The starting design is an antibody Fv directed at a DUF6455 domain-containing protein from Stappiaceae.

Starting design: VH: QVQLVQSGAEVKKPGASVKVSCKGSGYTFKDYKIHWVRQAPGQRLEWIGEIDPVDGETKYNQKFKGRVTLTVDISASTAYMELSSLRSEDTAVYYCARYDFDGDHLKAIWGQGTLVTVSS VL: DVVMTQSPLSLPVTPGEPASISCRSSQSLLTNYGADLLNWYLQKPGQSPQLLIYGASLRGSGVPDRFSGSGSGTDFTLKISRVEAEDVGVYYCMQNLYETYTFGQGTKVEIK

Target: MSWMDRLNERAELMGRMMSAIGAVNKPNAGFSGANDLRVAATRCLSCGHTKQCREWLDAHPEGAAHAPAICPNANLFKEWTRYG

Predicted structure:
Amino acid sequence: MSWMDRLNERAELMGRMMSAIGAVNKPNAGFSGANDLRVAATRCLSCGHTKQCREWLDAHPEGAAHAPAICPNANLFKEWTRYG
Amino acid sequence: QVQLVQSGAEVKKPGASVKVSCKGSGYTFKDYKIHWVRQAPGQRLEWIGEIDPVDGETKYNQKFKGRVTLTVDISASTAYMELSSLRSEDTAVYYCARYDFDGDHLKAIWGQGTLVTVSS
Amino acid sequence: DVVMTQSPLSLPVTPGEPASISCRSSQSLLTNYGADLLNWYLQKPGQSPQLLIYGASLRGSGVPDRFSGSGSGTDFTLKISRVEAEDVGVYYCMQNLYETYTFGQGTKVEIK
Repeated sequence: MSWMDRLNERAELMGRMMSAIGAVNKPNAGFSGANDLRVAATRCLSCGHTKQCREWLDAHPEGAAHAPAICPNANLFKEWTRYG
Repeated sequence: QVQLVQSGAEVKKPGASVKVSCKGSGYTFKDYKIHWVRQAPGQRLEWIGEIDPVDGETKYNQKFKGRVTLTVDISASTAYMELSSLRSEDTAVYYCARYDFDGDHLKAIWGQGTLVTVSS
Repeated sequence: DVVMTQSPLSLPVTPGEPASISCRSSQSLLTNYGADLLNWYLQKPGQSPQLLIYGASLRGSGVPDRFSGSGSGTDFTLKISRVEAEDVGVYYCMQNLYETYTFGQGTKVEIK
């Protein structure tokens, strides 16, 4: 498996998770927002739960209020939702 | 409490095989990849490979491909590393490790290490 | 394989003083997302390694804030703001972007 495939998978999963929980409004342009995205990506790239993450996302096609507990960005994404 | 407990030290002759076990406790074993790392005396750490217990998927350091086999027994919550065609250069401490997040911070849990000595 | 090169390889320190360790990668570790896949580990005498820093700059669980990581791309630095006696051991950088994952040679930190 190439490192590019890993990066593409993690970007897909992170994007799907943010969309599923409505965490699409907070990572603004600007200094703070760019750092928060870097931290989120670093956690996702360090996460060992990609299969469980994909299974959860497939089971929630209509979305959810919160990310699953296994997501290392659950607390960070909560701050980015319009509902959380 | 999350722990990885490895099998005891081994003394082997060149050409033999060794199988080191790594038993996980305090967590759901199938949910976490197990990495294997070794350290020869006075040398740097060297990544051997990893295994995902869910489906048995493995990745190997190319240096060891063909000589190393990683397996799991989910019912025993145990990972195994078998290294064949041993040479004196394989004398090292062998570690297993798993990673998880403790809240927002990544944590690595390492086994205690298993000394494998290869000598004639 | 990606070659990780540390300097210095030996670092005698005085307790209470700062310390700094450099790590250079033969290939960039920077991803499209701004994350650098570079870890730092400490192996204390007679112990298994422990994670200090991941993603170049994020502290691992339970790691004191006197440890900090910086750098991007190919050049990375671990700093200890005030060395304590318990910080002695061998420090390794490690890249986990490209399989096979690789470690630096190690930097032995000891009290002088």

Residues are numbered sequentially along each chain, not by an antibody scheme, and the binder's are marked heavy or light. All structures and effects here come from computation, not from experiment.

The light chain lies across helical parts of the target, from Trp3 to Ala11 and from Arg38 to Leu45. Beside it, the heavy chain's CDR-H3 loop meets target Arg43, Ser46, Cys47 and Pro72. CDR-H1 reaches target His49 and Gln52, while heavy Asp52, Asp55 and Glu57 in CDR-H2 form salt bridges with target Lys51.

Each step makes substitutions in the template, the best design so far, which stays the same unless a variant outranks it.

## Step 1: light Tyr54Gly and Tyr98Leu

Light Tyr54, in the framework, rests on target Thr42, and light Tyr98, in CDR-L3, on target Trp3. What happens when they become glycine and leucine?

Prediction: The variant ranks lower, and the model cannot place it reliably. Lost aromatic packing is a plausible cause, but the two effects cannot be separated.

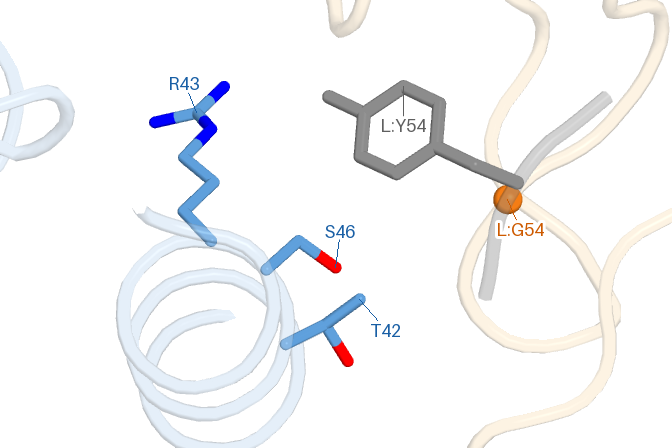
Light Tyr54Gly beside target Thr42, Arg43 and Ser46, with the old side chain gray, the new one orange and the target's residues blue. Dashes in these pictures mark polar contacts in a single prediction; the text counts only contacts that most of the models share.

## Step 2: light Tyr54Lys

What if light Tyr54 alone changes, offering target Thr42 a lysine instead of a ring?

Prediction: Predicted affinity is much lower, with no dependable binding position. Lysine probably both forfeits the packing and brings positive charge toward target Arg43.

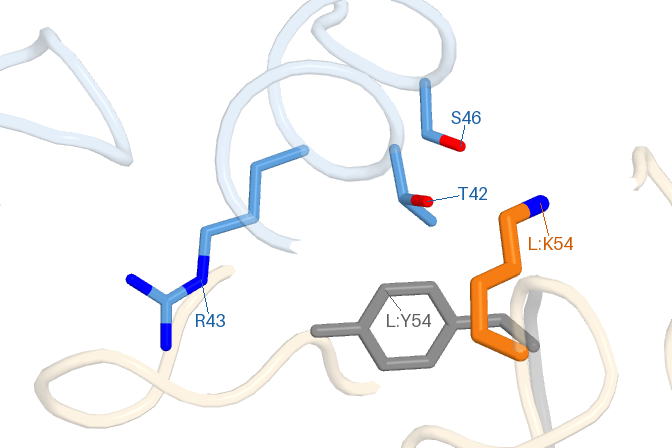
Light Tyr54Lys with target Thr42, Arg43 and Ser46.

## Step 3: light Leu97Val and Tyr98Asn

Both CDR-L3 residues lie against target Trp3, and light Leu97 also touches target Leu7 and makes a backbone hydrogen bond to Arg6. How do valine and asparagine compare?

Prediction: By the model, this variant is far less likely to bind, and its placement is uncertain. The smaller pair may leave this hydrophobic patch poorly covered.

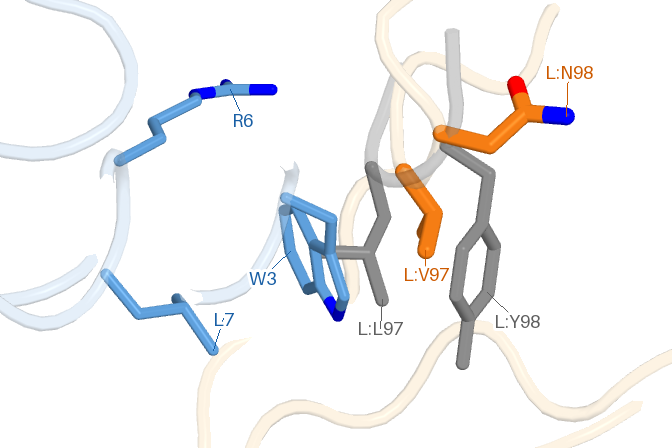
Light Leu97Val and Tyr98Asn with target Trp3, Arg6 and Leu7.

## Step 4: heavy Val54Glu and light Asp36Asn

Neither heavy Val54 in CDR-H2 nor light Asp36 in CDR-L1 keeps contact with the target. What follows when the first gains a negative charge and the second loses one?

Prediction: The pair is predicted to be very harmful, and no convincing complex forms. The contacts do not explain this, and neither substitution can be singled out.

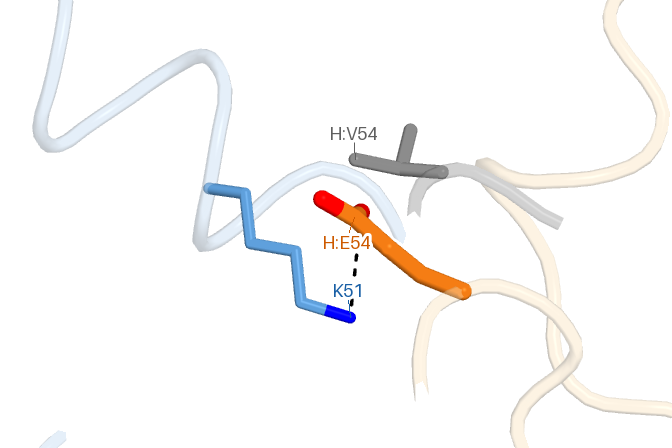
Heavy Val54Glu with target Lys51.

## Step 5: heavy Phe101Val

Heavy Phe101 in CDR-H3 sits among target Arg43, Ser46, Cys47 and Pro72. How does valine, also hydrophobic, fare here?

Prediction: The modelled interface deteriorates sharply, leaving no trustworthy arrangement. Valine is probably too short to span the surface that the ring covers.

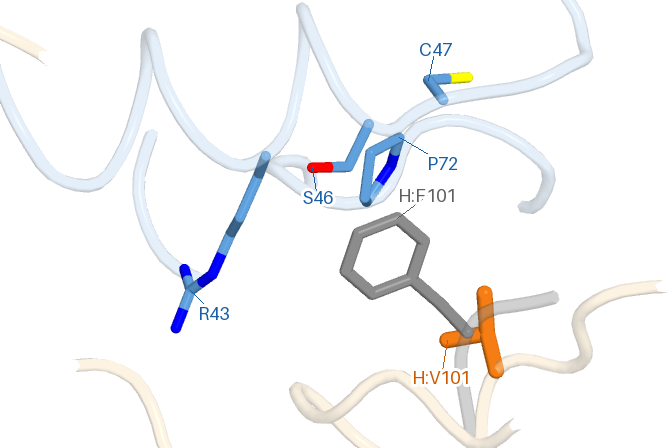
Heavy Phe101Val, laid onto the template's pose, with target Arg43, Ser46, Cys47 and Pro72.

## Step 6: heavy Asp104Gln

Heavy Asp104 in CDR-H3 leans on target Arg43 and makes a backbone hydrogen bond to it. What does a longer, neutral glutamine do?

Prediction: It ranks far lower, and its contacts cannot be assigned with confidence. Backbone bonding needs no particular side chain, so losing negative charge beside the arginine is a likely cause.

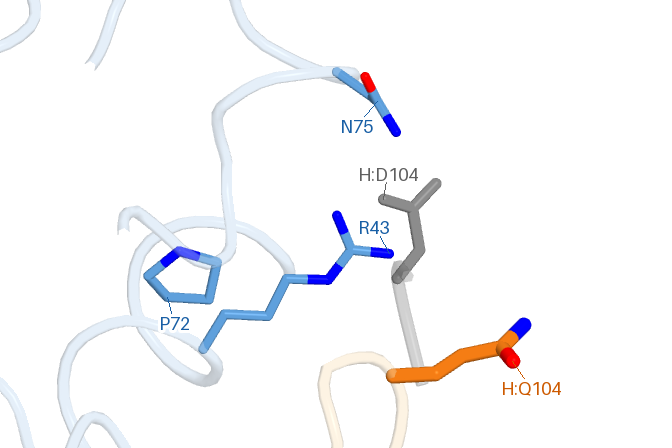
Heavy Asp104Gln with target Arg43, Pro72 and Asn75.

## Step 7: heavy Phe101Tyr

Tyrosine adds a hydroxyl to the ring that heavy Phe101 sets against target Arg43, Ser46, Cys47 and Pro72. Does that matter?

Prediction: Predicted affinity is lower, though the drop is smaller than with valine. The binding position is doubtful; the ring may preserve some packing while the hydroxyl is hard to accommodate.

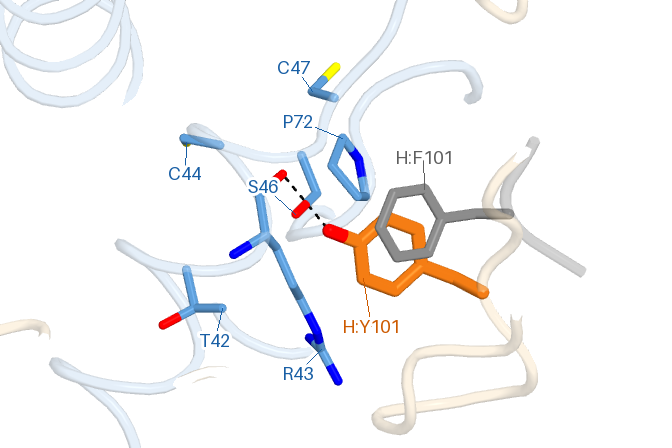
Heavy Phe101Tyr with target residues including Arg43, Ser46, Cys47 and Pro72.

## Step 8: light Leu37Phe

Light Leu37 in CDR-L1 meets target Leu45. How does a larger hydrophobic side chain suit this contact?

Prediction: Binding becomes much less likely in the model, which settles on no clear orientation. The rigid ring may crowd a space that fits leucine.

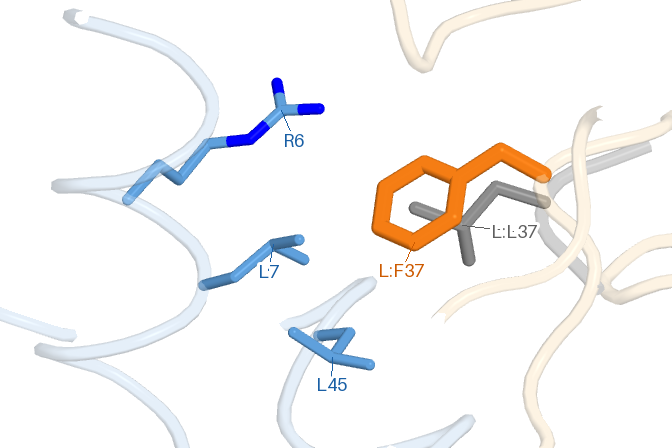
Light Leu37Phe with target Arg6, Leu7 and Leu45.

## Step 9: heavy Tyr32Met

Heavy Tyr32 in CDR-H1 lies against target His49. What comes of exchanging it for flexible methionine?

Prediction: The substitution is predicted to be harmful, and the complex is poorly defined. A flat ring probably makes a better partner for histidine.

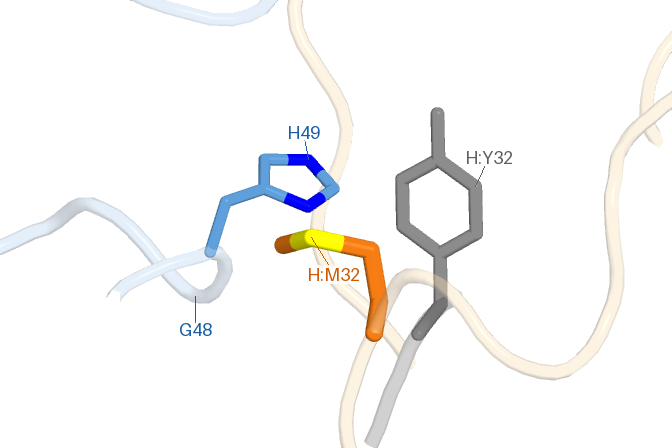
Heavy Tyr32Met, laid onto the template's pose, with target Gly48 and His49.

## Step 10: heavy Val54Asp and Asp100Glu

Heavy Val54 has no lasting target contact, and heavy Asp100 in CDR-H3 only grazes target His49. What is the effect of adding one acid and lengthening another?

Prediction: The modelled interface improves, and both substitutions enter the template. Heavy Asp54 brushes target Lys51, while heavy Glu100 holds no steady contact. Extra negative charge near the lysine may help, but neither substitution is tested alone.

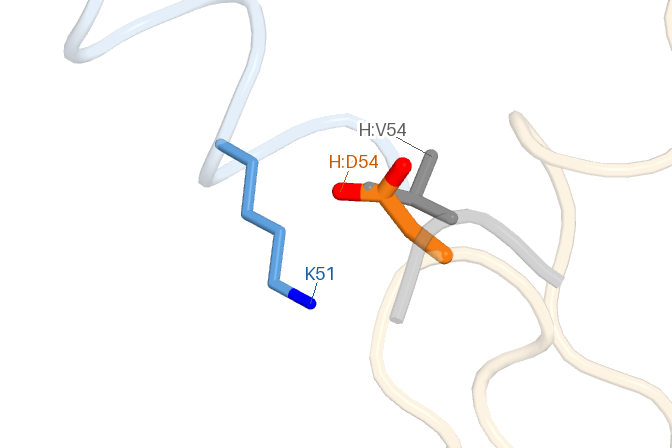
Heavy Val54Asp with target Lys51.

## Step 11: light Gly55Thr

Light Gly55 in CDR-L2 just reaches target Arg38 and Thr42. What happens when it gains a threonine side chain?

Prediction: The variant ranks far lower and cannot be positioned reliably. A branched side chain may lack room, or disturb a backbone shape that glycine allows.

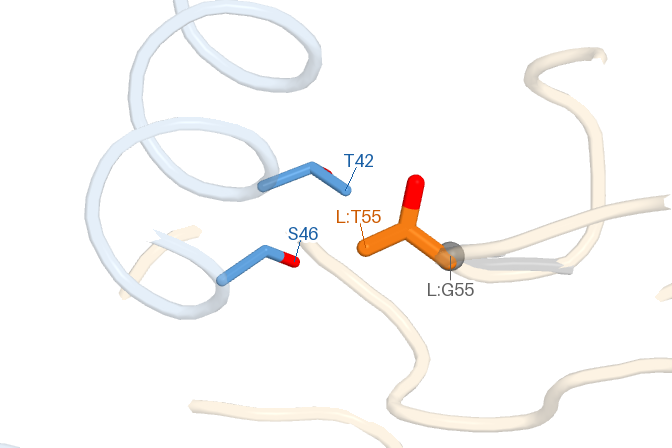
Light Gly55Thr, laid onto the template's pose, with target Thr42 and Ser46.

## Step 12: heavy Gly103Arg

Heavy Gly103 in CDR-H3 makes glancing contact with target Pro72. How does a long, positive arginine fare?

Prediction: Modelled affinity is lower. Arginine makes the same faint contact, so the contacts offer no clear explanation.

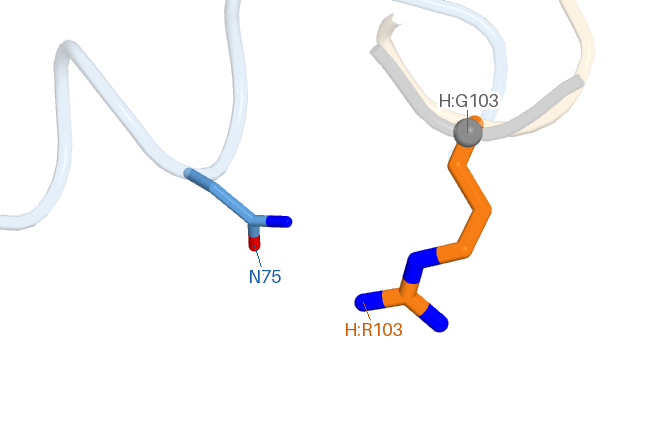
Heavy Gly103Arg with target Asn75.

## Step 13: light Tyr33Met

In the current template, light Tyr33 in CDR-L1 rests on target Leu7 and Ala11 and hydrogen-bonds to Asn8. What does methionine do in its place?

Prediction: Predicted affinity is much higher, and this variant becomes the template. Light Met33 nestles among target Arg10, Ala11, Met14, Ala41 and Leu45, suggesting that a flexible, nonpolar chain fits between the helices better than the ring does. Elsewhere, light Ala35 gains contact with target Ala41, heavy Asp31 loses its hydrogen bond to target Gln52, and heavy Lys59 comes near the similarly charged target Arg6.

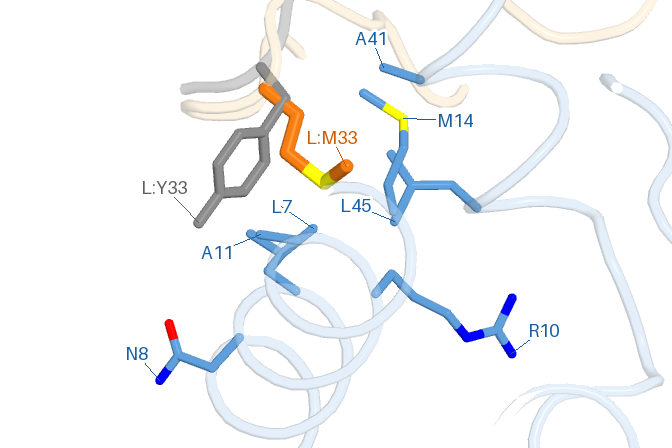
Light Tyr33Met with target Leu7, Asn8, Arg10, Ala11, Met14, Ala41 and Leu45.

## Step 14: heavy Asp31Glu and light Met33Ile

Heavy Asp31 in CDR-H1 skims target Gly48, His49 and Gln52, while light Met33 sits between the helices. How do a longer acid and a branched isoleucine compare?

Prediction: Together they rank lower. Heavy Glu31 stays peripheral, and light Ile33 keeps target Ala41 and Leu45 but loses Arg10, Ala11 and Met14. Isoleucine's shorter reach may be responsible, though its effect is not isolated.

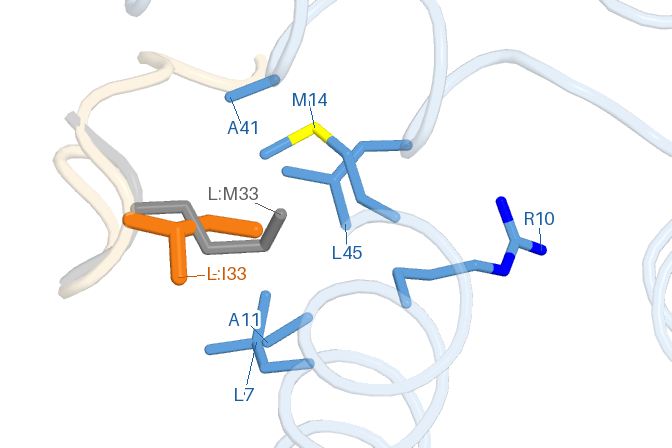
Light Met33Ile with target Leu7, Arg10, Ala11, Met14, Ala41 and Leu45.

## Step 15: heavy Leu106Phe and light Gly34Ser

Heavy Leu106 in CDR-H3 lies on target Ser46, and light Gly34 in CDR-L1 grazes target Arg38. What if both grow?

Prediction: The modelled interface deteriorates greatly. Heavy Phe106 covers target Arg43, Ser46, Cys47 and Pro72, while heavy Phe101 loses Ser46 and Cys47. The rings may compete for one site, although light Ser34, still grazing target Arg38, could also contribute.

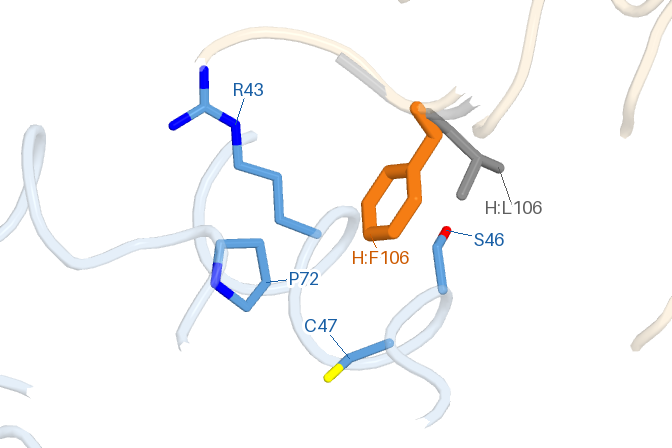
Heavy Leu106Phe with target Arg43, Ser46, Cys47 and Pro72.

## Step 16: heavy Asp104Glu

What happens when heavy Asp104, set against target Arg43, lengthens but keeps its charge?

Prediction: The substitution is predicted to be harmless but no advance, so the template keeps aspartate. Heavy Glu104 trades the backbone bond for a salt bridge to target Arg43 and a hydrogen bond to Asn75, and heavy Lys59 bonds to target Ser2. The contrast with glutamine, on an earlier template, suggests that charge matters more than length.

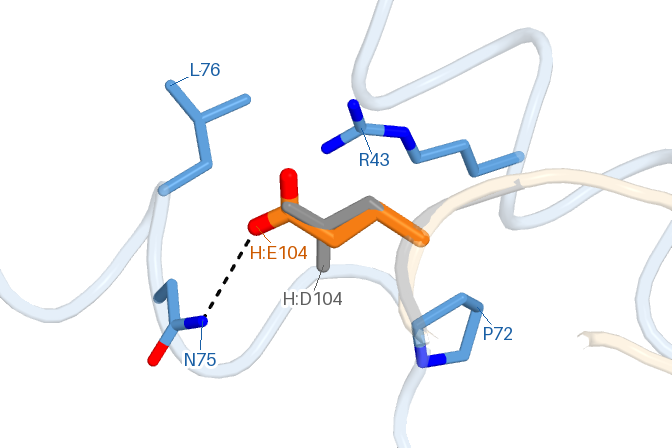
Heavy Asp104Glu with target Arg43, Pro72, Asn75 and Leu76.

## Step 17: light Gly55Thr and Leu97Phe

Light Gly55 borders target Arg38 and Thr42, while light Leu97 engages target Trp3, Arg6 and Leu7. How does threonine at the first combine with phenylalanine at the second?

Prediction: Computed affinity is far lower, with no reliable placement. Light Gly55Thr alone does similar damage in step 11, so little can be inferred about the phenylalanine.

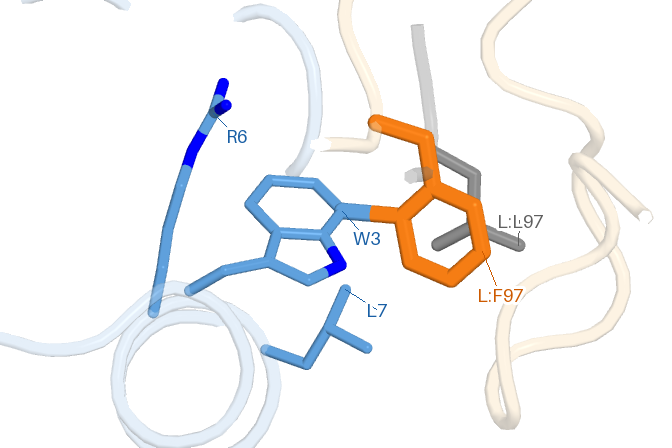
Light Leu97Phe with target Trp3, Arg6 and Leu7.

## Step 18: light Asn96Trp

Light Asn96 in CDR-L3 makes a backbone hydrogen bond to target Arg6. What does a bulky tryptophan change?

Prediction: The ranking is essentially unchanged, and the template keeps asparagine. Light Trp96 retains the bond and reaches target Leu45 and Ser46, while light Glu99 gains contacts with target Ser2 and Trp3. More contact need not mean higher predicted affinity.

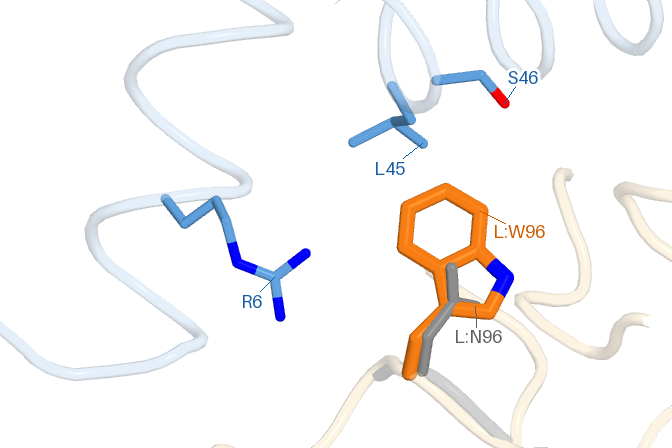
Light Asn96Trp with target Arg6, Leu45 and Ser46.

## The final design and what the target favors

The best design is that of step 13, carrying heavy Val54Asp, heavy Asp100Glu and light Tyr33Met. It ranks far above the start, and its interface is modelled with moderate confidence.

Final design: VH: QVQLVQSGAEVKKPGASVKVSCKGSGYTFKDYKIHWVRQAPGQRLEWIGEIDPDDGETKYNQKFKGRVTLTVDISASTAYMELSSLRSEDTAVYYCARYEFDGDHLKAIWGQGTLVTVSS VL: DVVMTQSPLSLPVTPGEPASISCRSSQSLLTNMGADLLNWYLQKPGQSPQLLIYGASLRGSGVPDRFSGSGSGTDFTLKISRVEAEDVGVYYCMQNLYETYTFGQGTKVEIK

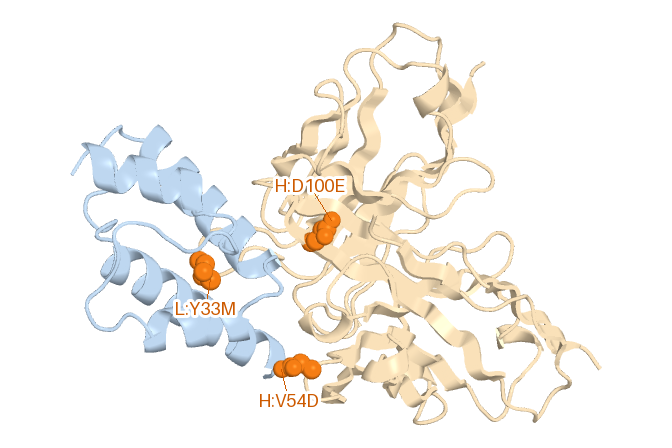
The final complex, with the target pale blue, the binder pale orange and side chains that differ from the start as orange spheres.

On the light chain, the predictions favor flexible, nonpolar methionine at position 33, reaching target Met14, Ala41 and Leu45. Around it they prefer light Leu37 against target Leu45, light Tyr54 over target Thr42 and Ser46, and the hydrophobic pair of light Leu97 and Tyr98 on target Trp3.

On the heavy chain, they favor phenylalanine at 101 against target Cys47 and Pro72, either acid at 104 beside target Arg43, and tyrosine at 32 on target His49. Heavy Asp52, Asp54 and Asp55 form salt bridges with target Lys51 in the final model, although the benefit of heavy Asp54 is seen only together with heavy Glu100.

The predictions argue against added bulk at light 37 and 55, positive side chains at light 54 and heavy 103, a neutral amide at heavy 104, and shrinking or hydroxylating heavy Phe101. A second ring at heavy 106 is also suspect, though it is tried only as part of a pair.